The target is a DUF4440 domain-containing protein from bacteria.

Target sequence: MDTATNAILDDLVAAFYTAFTNKDGMKPNVAIIYQLFIPEGMIIKNTDAAPVVYSLQQFIEPREKLLTDGALVDFEEAETSSVTEIFGNIAHRFSLYRKSGVLSGERFETEGMKTMQFIYTPNGWRFCSVAWNDEKSGVTIPEKYRNR

Starting binder sequence: ERIALDRSDPRLPALIRNLEVLEAMALTKEDAEFFASLIADAKRGELPPETERREMKSGESVAIERRPDGLVDVHLKIDGIPITLTLEDLRYR

Backbone model:
């Protein structure tokens, strides 16, 4: 386990989560996602009956609208725990997150897990995929992932 | 029967913004056209009388529920987050 590589992956993950923040009047920087991923990257929502596979553009554009047109305010998302494994030029991370905000006047707070895949490129470490599911009835985050 | 909305209701712009986000999240032409039609209706002060939840391929959804007290709940799910917007149905005033 490479301590320097782990620090780089920590920075990538922090940049991914903070890209969406508009809390305290901050402007989201969702376009940074294009720089964090390889161009072929995919983002997968698997929170319902069937998975939804997004290209980076399909993921970014509607969320940029949501975060900038007044519908979703005071939004933040952050990692609260993770398990990372690194083998040479590949890595993966199981990331526990918390997100909160105000959507159309209603405050929400949700926890969940993201599975993240990384590769080392000539330009440095990059995401190649992220998939996520939210905690809900019947899908409980295992205790072993909390406070790790 | 179609729902008649107060076009001056301050909650109507919020409904339209959320429907526009759902349209932008659509992954199929069918889903995009469905939300485009709802947006057009809402801009005219109307909603269809649908009561069952329609889920898009992307996992977002909308349901329209008439309440006995003359209110209408529009139940949305946007990126996994449930929202309810409550408006008046002018036909029951």
């Amino acid at each position: 386990m490479d301590t320097a590589t782990n620090a780089i992956l920590d920075d990538l993950v922090a940049a991914f989560y903070t890209a969406f923040t508009n809390k305290d009047g901050m402007k989201p920087n969702v376009a940074i996602i294009y720089q964090l991923f390889i161009p072929e990257g995919m983002i997968i929502k698997n929170t319902d009956a069937a998975p939804v596979v997004y290209s980076l553009q399909q993921f970014i554009e509607p969320r940029e609208k949501l975060l900038t047109d007044g519908a979703l305010v005071d939004f933040e998302e952050a990692e609260t725990s993770s398990v990372t494994e690194i083998f040479g030029n590949i890595a993966h991370r199981f990331s526990l997150y918390r997100k909160s905000g105000v959507l159309s006047g209603e405050r929400f707070e949700t926890e969940g897990m993201k599975t993240m895949q990384f590769i080392y490129t000539p330009n440095g470490w990059r995401f190649c995929s992220v998939a996520w599911n939210d905690e809900k009835s019947g899908v409980t985050i295992p205790e072993k992932y909390r406070n790790r | 029967e179609r729902i008649a909305l107060d076009r001056s209701d301050p909650r109507l712009p919020a409904l339209i913004r959320n429907l526009e986000v759902l349209e932008a999240m659509a992954l199929t032409k069918e889903d995009a056209e469905f939300f485009a039609s709802l947006i057009a209706d809402a801009k005219r002060g109307e909603l269809p009388p649908e009561t069952e939840r329609r889920e898009m391929k992307s996992g977002e959804s909308v349901a329209i529920e008439r309440r006995p007290d003359g209110l209408v709940d529009v139940h949305l799910k946007i990126d996994g987050i449930p929202i309810t917007l409550t408006l008046e149905d002018l036909r029951y005033r």

All structures and effects on binding described here are inferred by computation, and none has been observed experimentally.

The first mutant, R17N, ranks about the same as the starting design, which remains the current lead. R17, in the binder's first helix, rests against target D69, whereas the shorter asparagine only grazes target D69 and A71. The arginine contact therefore seems to contribute little.

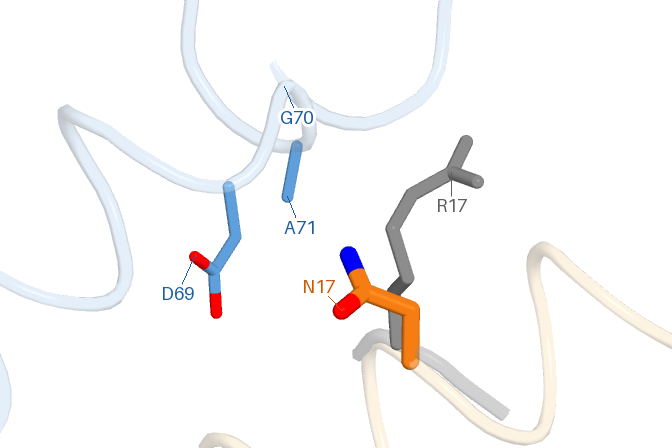
R17N near target D69, G70 and A71, with the old side chain in gray, the new one in orange and target residues in blue. The close-ups each come from a single predicted structure, whose polar contacts are dashed; the text follows the consensus of the predictions, so the two can differ.

K57E also leaves the ranking essentially unchanged and is not kept. Both side chains make only glancing contact with target V52 from this binder loop, which may be why the charge reversal is tolerated. Binder R17 gains a hydrogen bond to the backbone of target D69, without evident benefit.

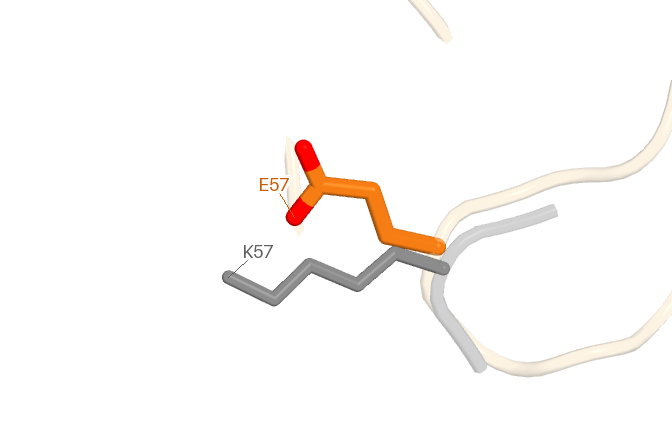
K57E, with no target residue close enough to be drawn.

The double mutant A24W/S58W is expected to be a weaker binder. In the current lead, helix residue A24 lies against target P62, and the backbone of loop residue S58 hydrogen-bonds to target K45. With two tryptophans in their place, the binder cannot be positioned reliably. Crowding is plausible, but neither replacement can be blamed individually.

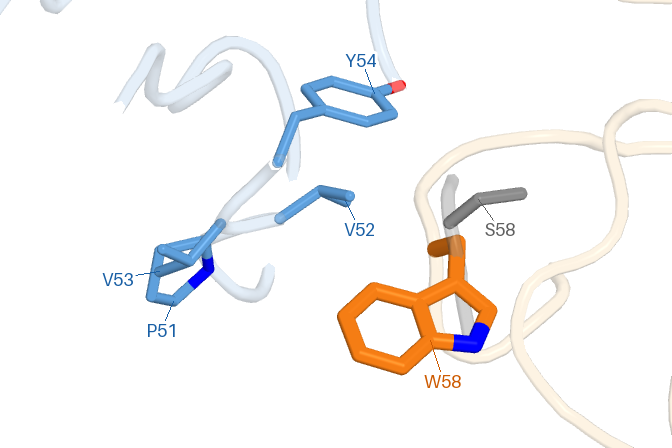
S58W beside target P51, V52, V53 and Y54.

With M25F, the modelled interface improves. The methionine in the first helix touches target P62, while phenylalanine reaches both P62 and R63, and binder I78 now meets target L66. A rigid aromatic ring probably covers the proline and the nonpolar part of the arginine better than a flexible chain does. This mutant becomes the current lead.

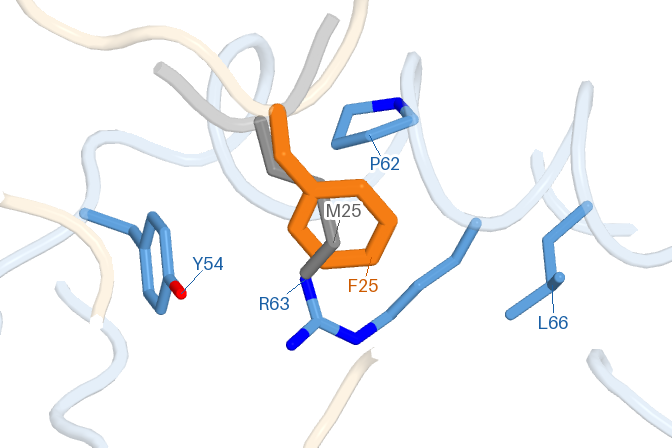
M25F among target Y54, P62, R63 and L66.

I83Y, in the binder's fourth strand, ranks worse and is set aside. Isoleucine sits against target L103, whereas tyrosine leaves that leucine, lies along target S104 and E106, and hydrogen-bonds to the S104 backbone. In this setting, the polar contacts apparently do not repay the loss of a hydrophobic one.

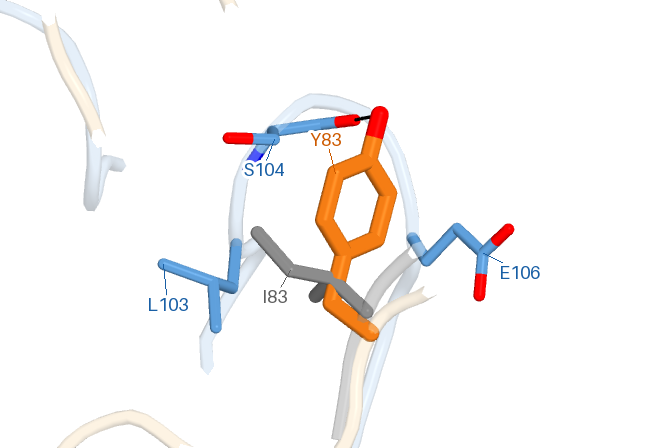
I83Y with target L103, S104 and E106.

The modelled interface also deteriorates with K57F/S58Q. Phenylalanine finds no stable partner where lysine had brushed target V52. The glutamine does contact V52, but the backbone hydrogen bond from binder position 58 to target K45 disappears. Either that loss or an unpartnered hydrophobic ring in the loop could account for the result.

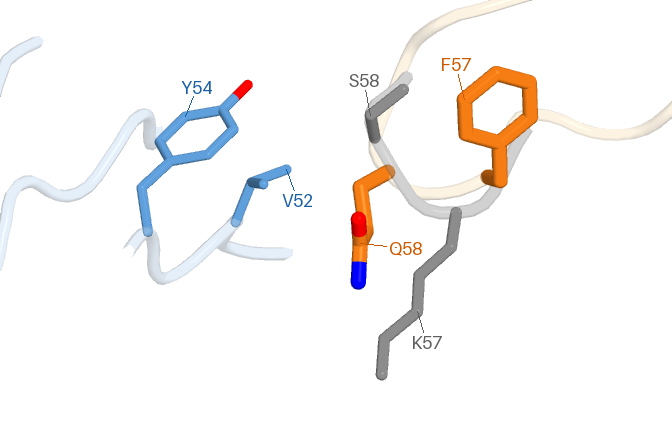
K57F and S58Q near target V52 and Y54.

G80D is expected to be a stronger binder and joins M25F in the current lead. The loop glycine has no persistent contact with the target, while aspartate supplies a side chain that hydrogen-bonds to target T47. It also brings a negative charge close to target D134, a cost that the added polar interaction appears to outweigh.

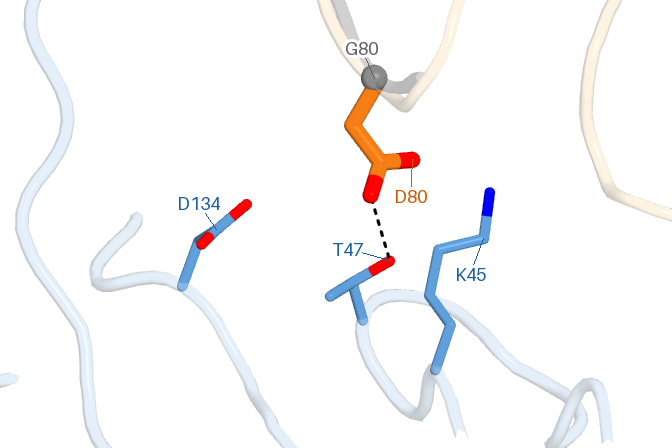
G80D with target K45, T47 and D134.

S58G makes no appreciable difference to the ranking, so serine stays. The hydrogen bond to target K45 survives, as it runs through the binder's backbone, and binder F25 picks up a contact with target L66. The serine side chain itself seems dispensable.

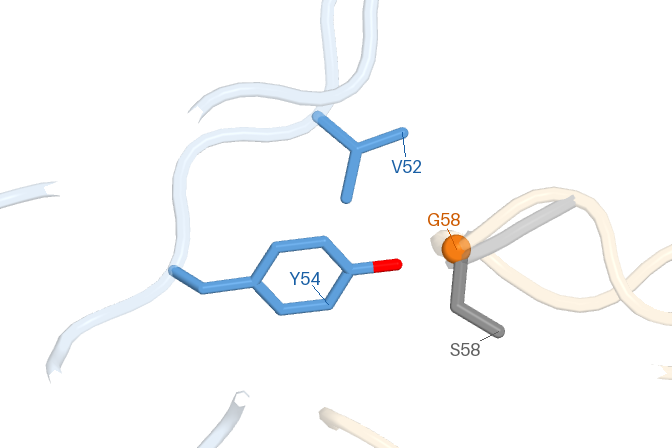
S58G near target V52 and Y54.

I78R ranks far worse than the current lead. From the binder's third strand, I78 nestles against target L66 and L103, and the arginine mutant has no dependable modelled placement. The likely reason is that two leucines offer a long, charged side chain nothing to compensate for leaving water.

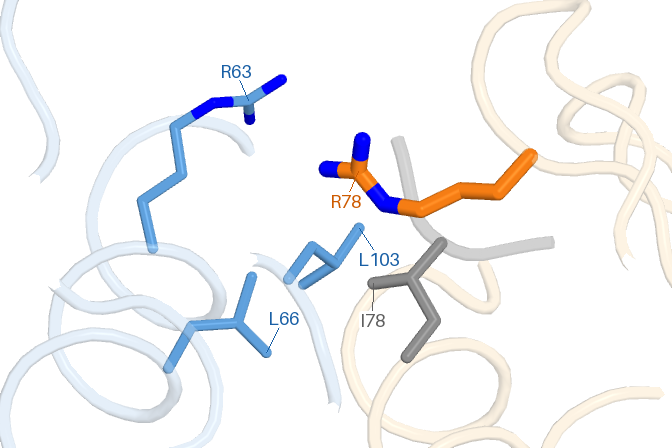
I78R among target R63, L66 and L103.

F25D is likewise expected to be a much weaker binder. It removes the ring that covers target P62 and R63, and no convincing arrangement of the complex emerges. Although aspartate could in principle pair with the arginine, this helix position appears to depend on nonpolar surface.

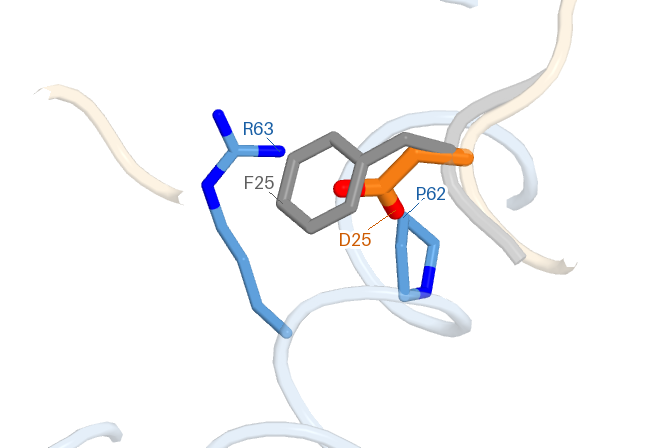
F25D laid onto the earlier design's pose, with target P62 and R63.

N18H/I83Y ranks level with the current lead and is not carried forward. In the first helix, histidine preserves the asparagine's hydrogen bond to target S104 and adds packing against target A71 and S104. The tyrosine now retains target L103, exchanging the isoleucine's contact with E106 for S104. Histidine may offset a cost of tyrosine, but the earlier I83Y mutant also lacks G80D, so the comparison is imperfect.

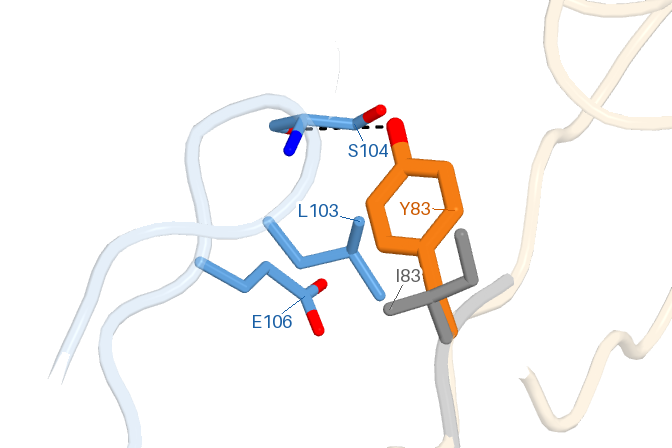
The I83Y replacement of N18H/I83Y, with target L103, S104 and E106.

With L27T/D80R, the modelled interface deteriorates sharply. Binder loop residue L27 leans on target Y54 and Q58, whereas threonine scarcely reaches Y54. Binder R80 forms salt bridges with target D48 and D134 and a hydrogen bond to the T47 backbone, but it approaches target K136, and binder K77 loses its own bridge to D48. The new ion pairs do not rescue the mutant, and the effects of lost packing and rearranged charges cannot be separated.

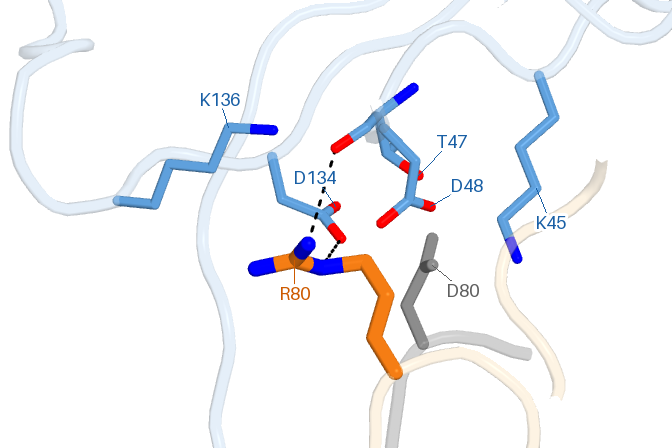
D80R among target K45, T47, D48, D134 and K136.

E20Q/V21Y ranks far better, and both helix replacements pass into the current lead. Valine touches only target L66, while tyrosine spreads across K65, L66, D69 and A71 and hydrogen-bonds to D69. Binder position 20 hardly meets target K65 with either side chain. Elsewhere, binder F25 and I83 gain target L66 and S104, respectively, while binder R17 loses target D69 and binder I78 loses target L66. The contacts point toward the tyrosine, although this pair does not isolate its effect.

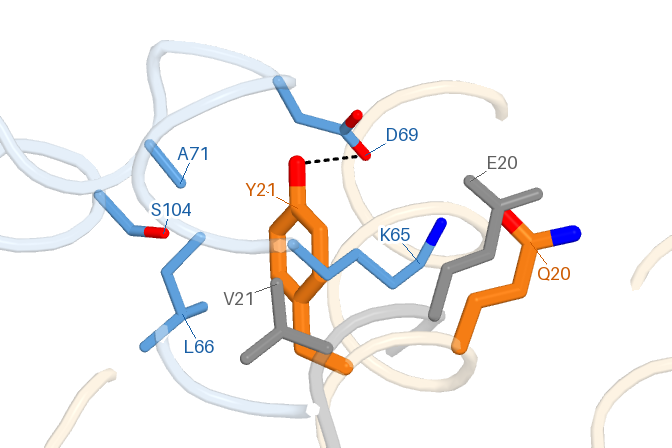
E20Q and V21Y with target K65, L66, D69, A71 and S104.

A much weaker binder is expected from P82K/I83H, both in the fourth strand. Binder position 82 stays at the fringe of target E106. Histidine keeps target S104 and E106 but loses L103, although binder I78 regains target L66. The loss of L103 echoes the single I83Y mutant, but removing the proline could also alter the backbone's shape.

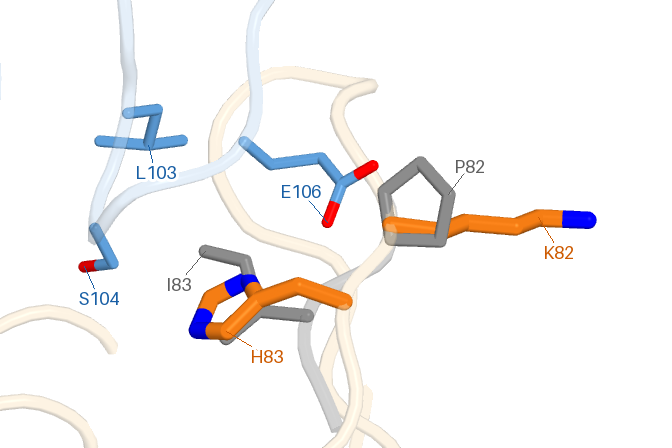
P82K and I83H beside target L103, S104 and E106.

Y21E ranks worse than the current lead. Glutamate still touches target L66 and D69, but gives up K65, A71 and the hydrogen bond, and sets its negative charge beside that of D69. Binder I78 recovers target L66, while binder I83 loses target E106. Since Q20 is unchanged in the binder, this mutant supports a contribution from the tyrosine itself.

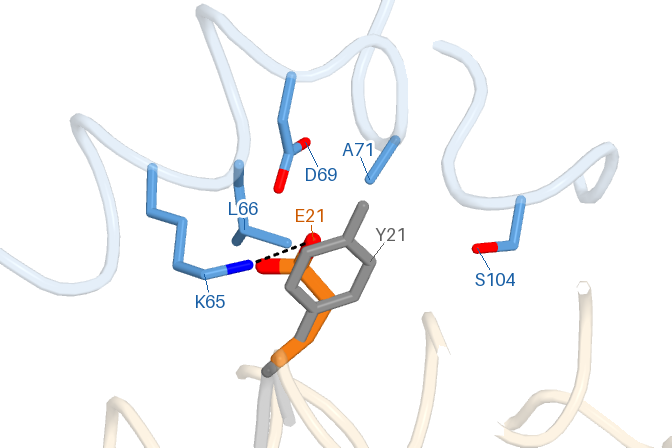
Y21E with target K65, L66, D69, A71 and S104.

A24E/S58D causes a large deterioration in the modelled interface. Glutamate trades the alanine's contact with target P62 for a salt bridge to K65, while aspartate preserves the backbone bond to target K45. Binder Y21 moves onto target P62, losing K65 and D69 along with its hydrogen bond, and binder F25 adds target E61 and K65. This suggests that the helix sits less favorably, though either replacement may contribute.

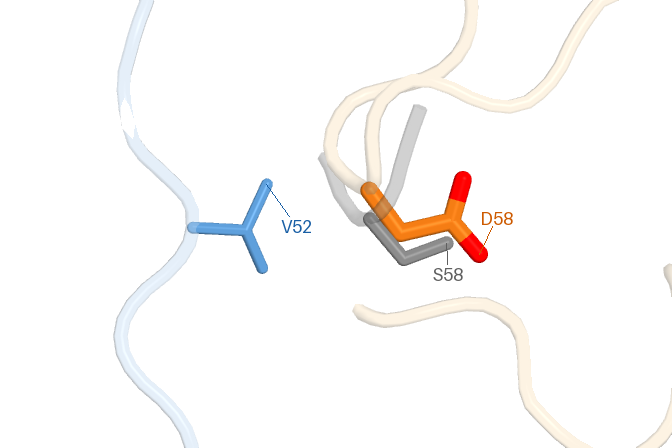
S58D near target V52.

E55M/S58D is expected to bind more weakly than the current lead. Methionine in the first strand removes a negative charge near target D48 but makes little contact there, and the loop's backbone bond to target K45 persists. These contacts do not explain the decline. S58D is shared with the preceding mutant, but is never tested alone.

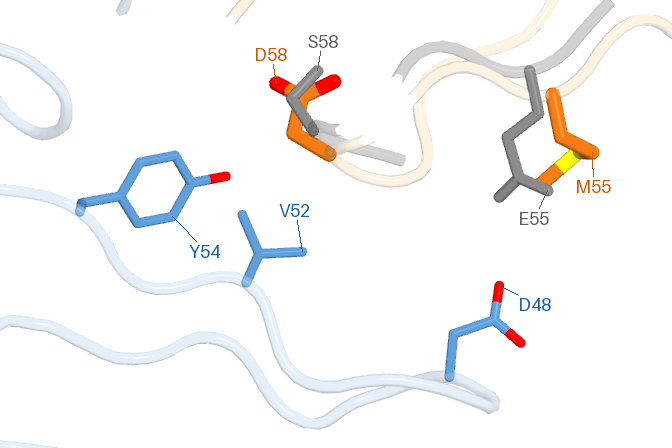
E55M and S58D with target D48, V52 and Y54.

Y21R also ranks worse, so tyrosine stays. Arginine keeps target L66 and A71, forms a salt bridge with D69 and hydrogen-bonds to S104, but it no longer lies against K65, and binder I83 loses target E106. With either charge falling short at this position, the broad aromatic ring seems more valuable than charge complementarity.

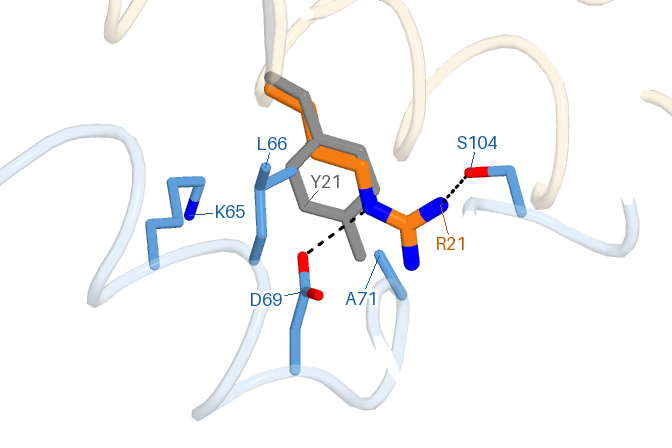
Y21R with target K65, L66, D69, A71 and S104.

The best design overall is E20Q/V21Y/M25F/G80D, which ranks far better than the starting binder.

Final binder sequence: ERIALDRSDPRLPALIRNLQYLEAFALTKEDAEFFASLIADAKRGELPPETERREMKSGESVAIERRPDGLVDVHLKIDDIPITLTLEDLRYR

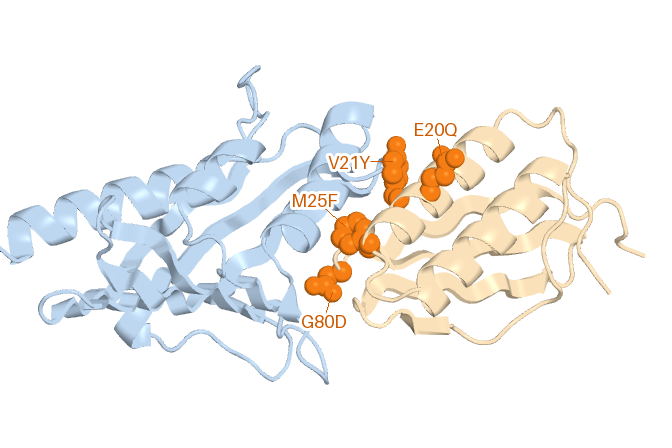
The whole final complex, with the target in pale blue, the binder in pale orange and side chains that differ from the start as orange spheres.

Against this target, the predictions favor a binder whose first helix presents aromatic side chains to the target helix spanning P62 to D69. Tyrosine at binder position 21 combines broad packing with a hydrogen bond to target D69, and phenylalanine at 25 covers target P62, R63 and L66. On the binder's strands, the favored design uses isoleucines at 78, 81 and 83 to surround target L103. It also retains the small A24 against target P62 and the hydrophobic L27 against target Y54 and Q58, although the evidence for these two comes from paired replacements and position 81 is never varied.

Around this nonpolar center, the predictions favor aspartate at binder position 80, which in the final model hydrogen-bonds to target T47 and pairs with K45. Binder E60, K77 and D79 form further salt bridges with target K45, D48 and R63, respectively, though their individual worth is untested, and binder N18 hydrogen-bonds to target S104. Binder position 58 engages the target through its backbone and accepts serine or glycine. The predictions argue against the charged residues tried at binder positions 21, 25 and 78, against bulky side chains at 24 and 58 together, and against replacements at 83 that abandon target L103. An added salt bridge or hydrogen bond is generally a poor exchange here when it costs existing nonpolar contact.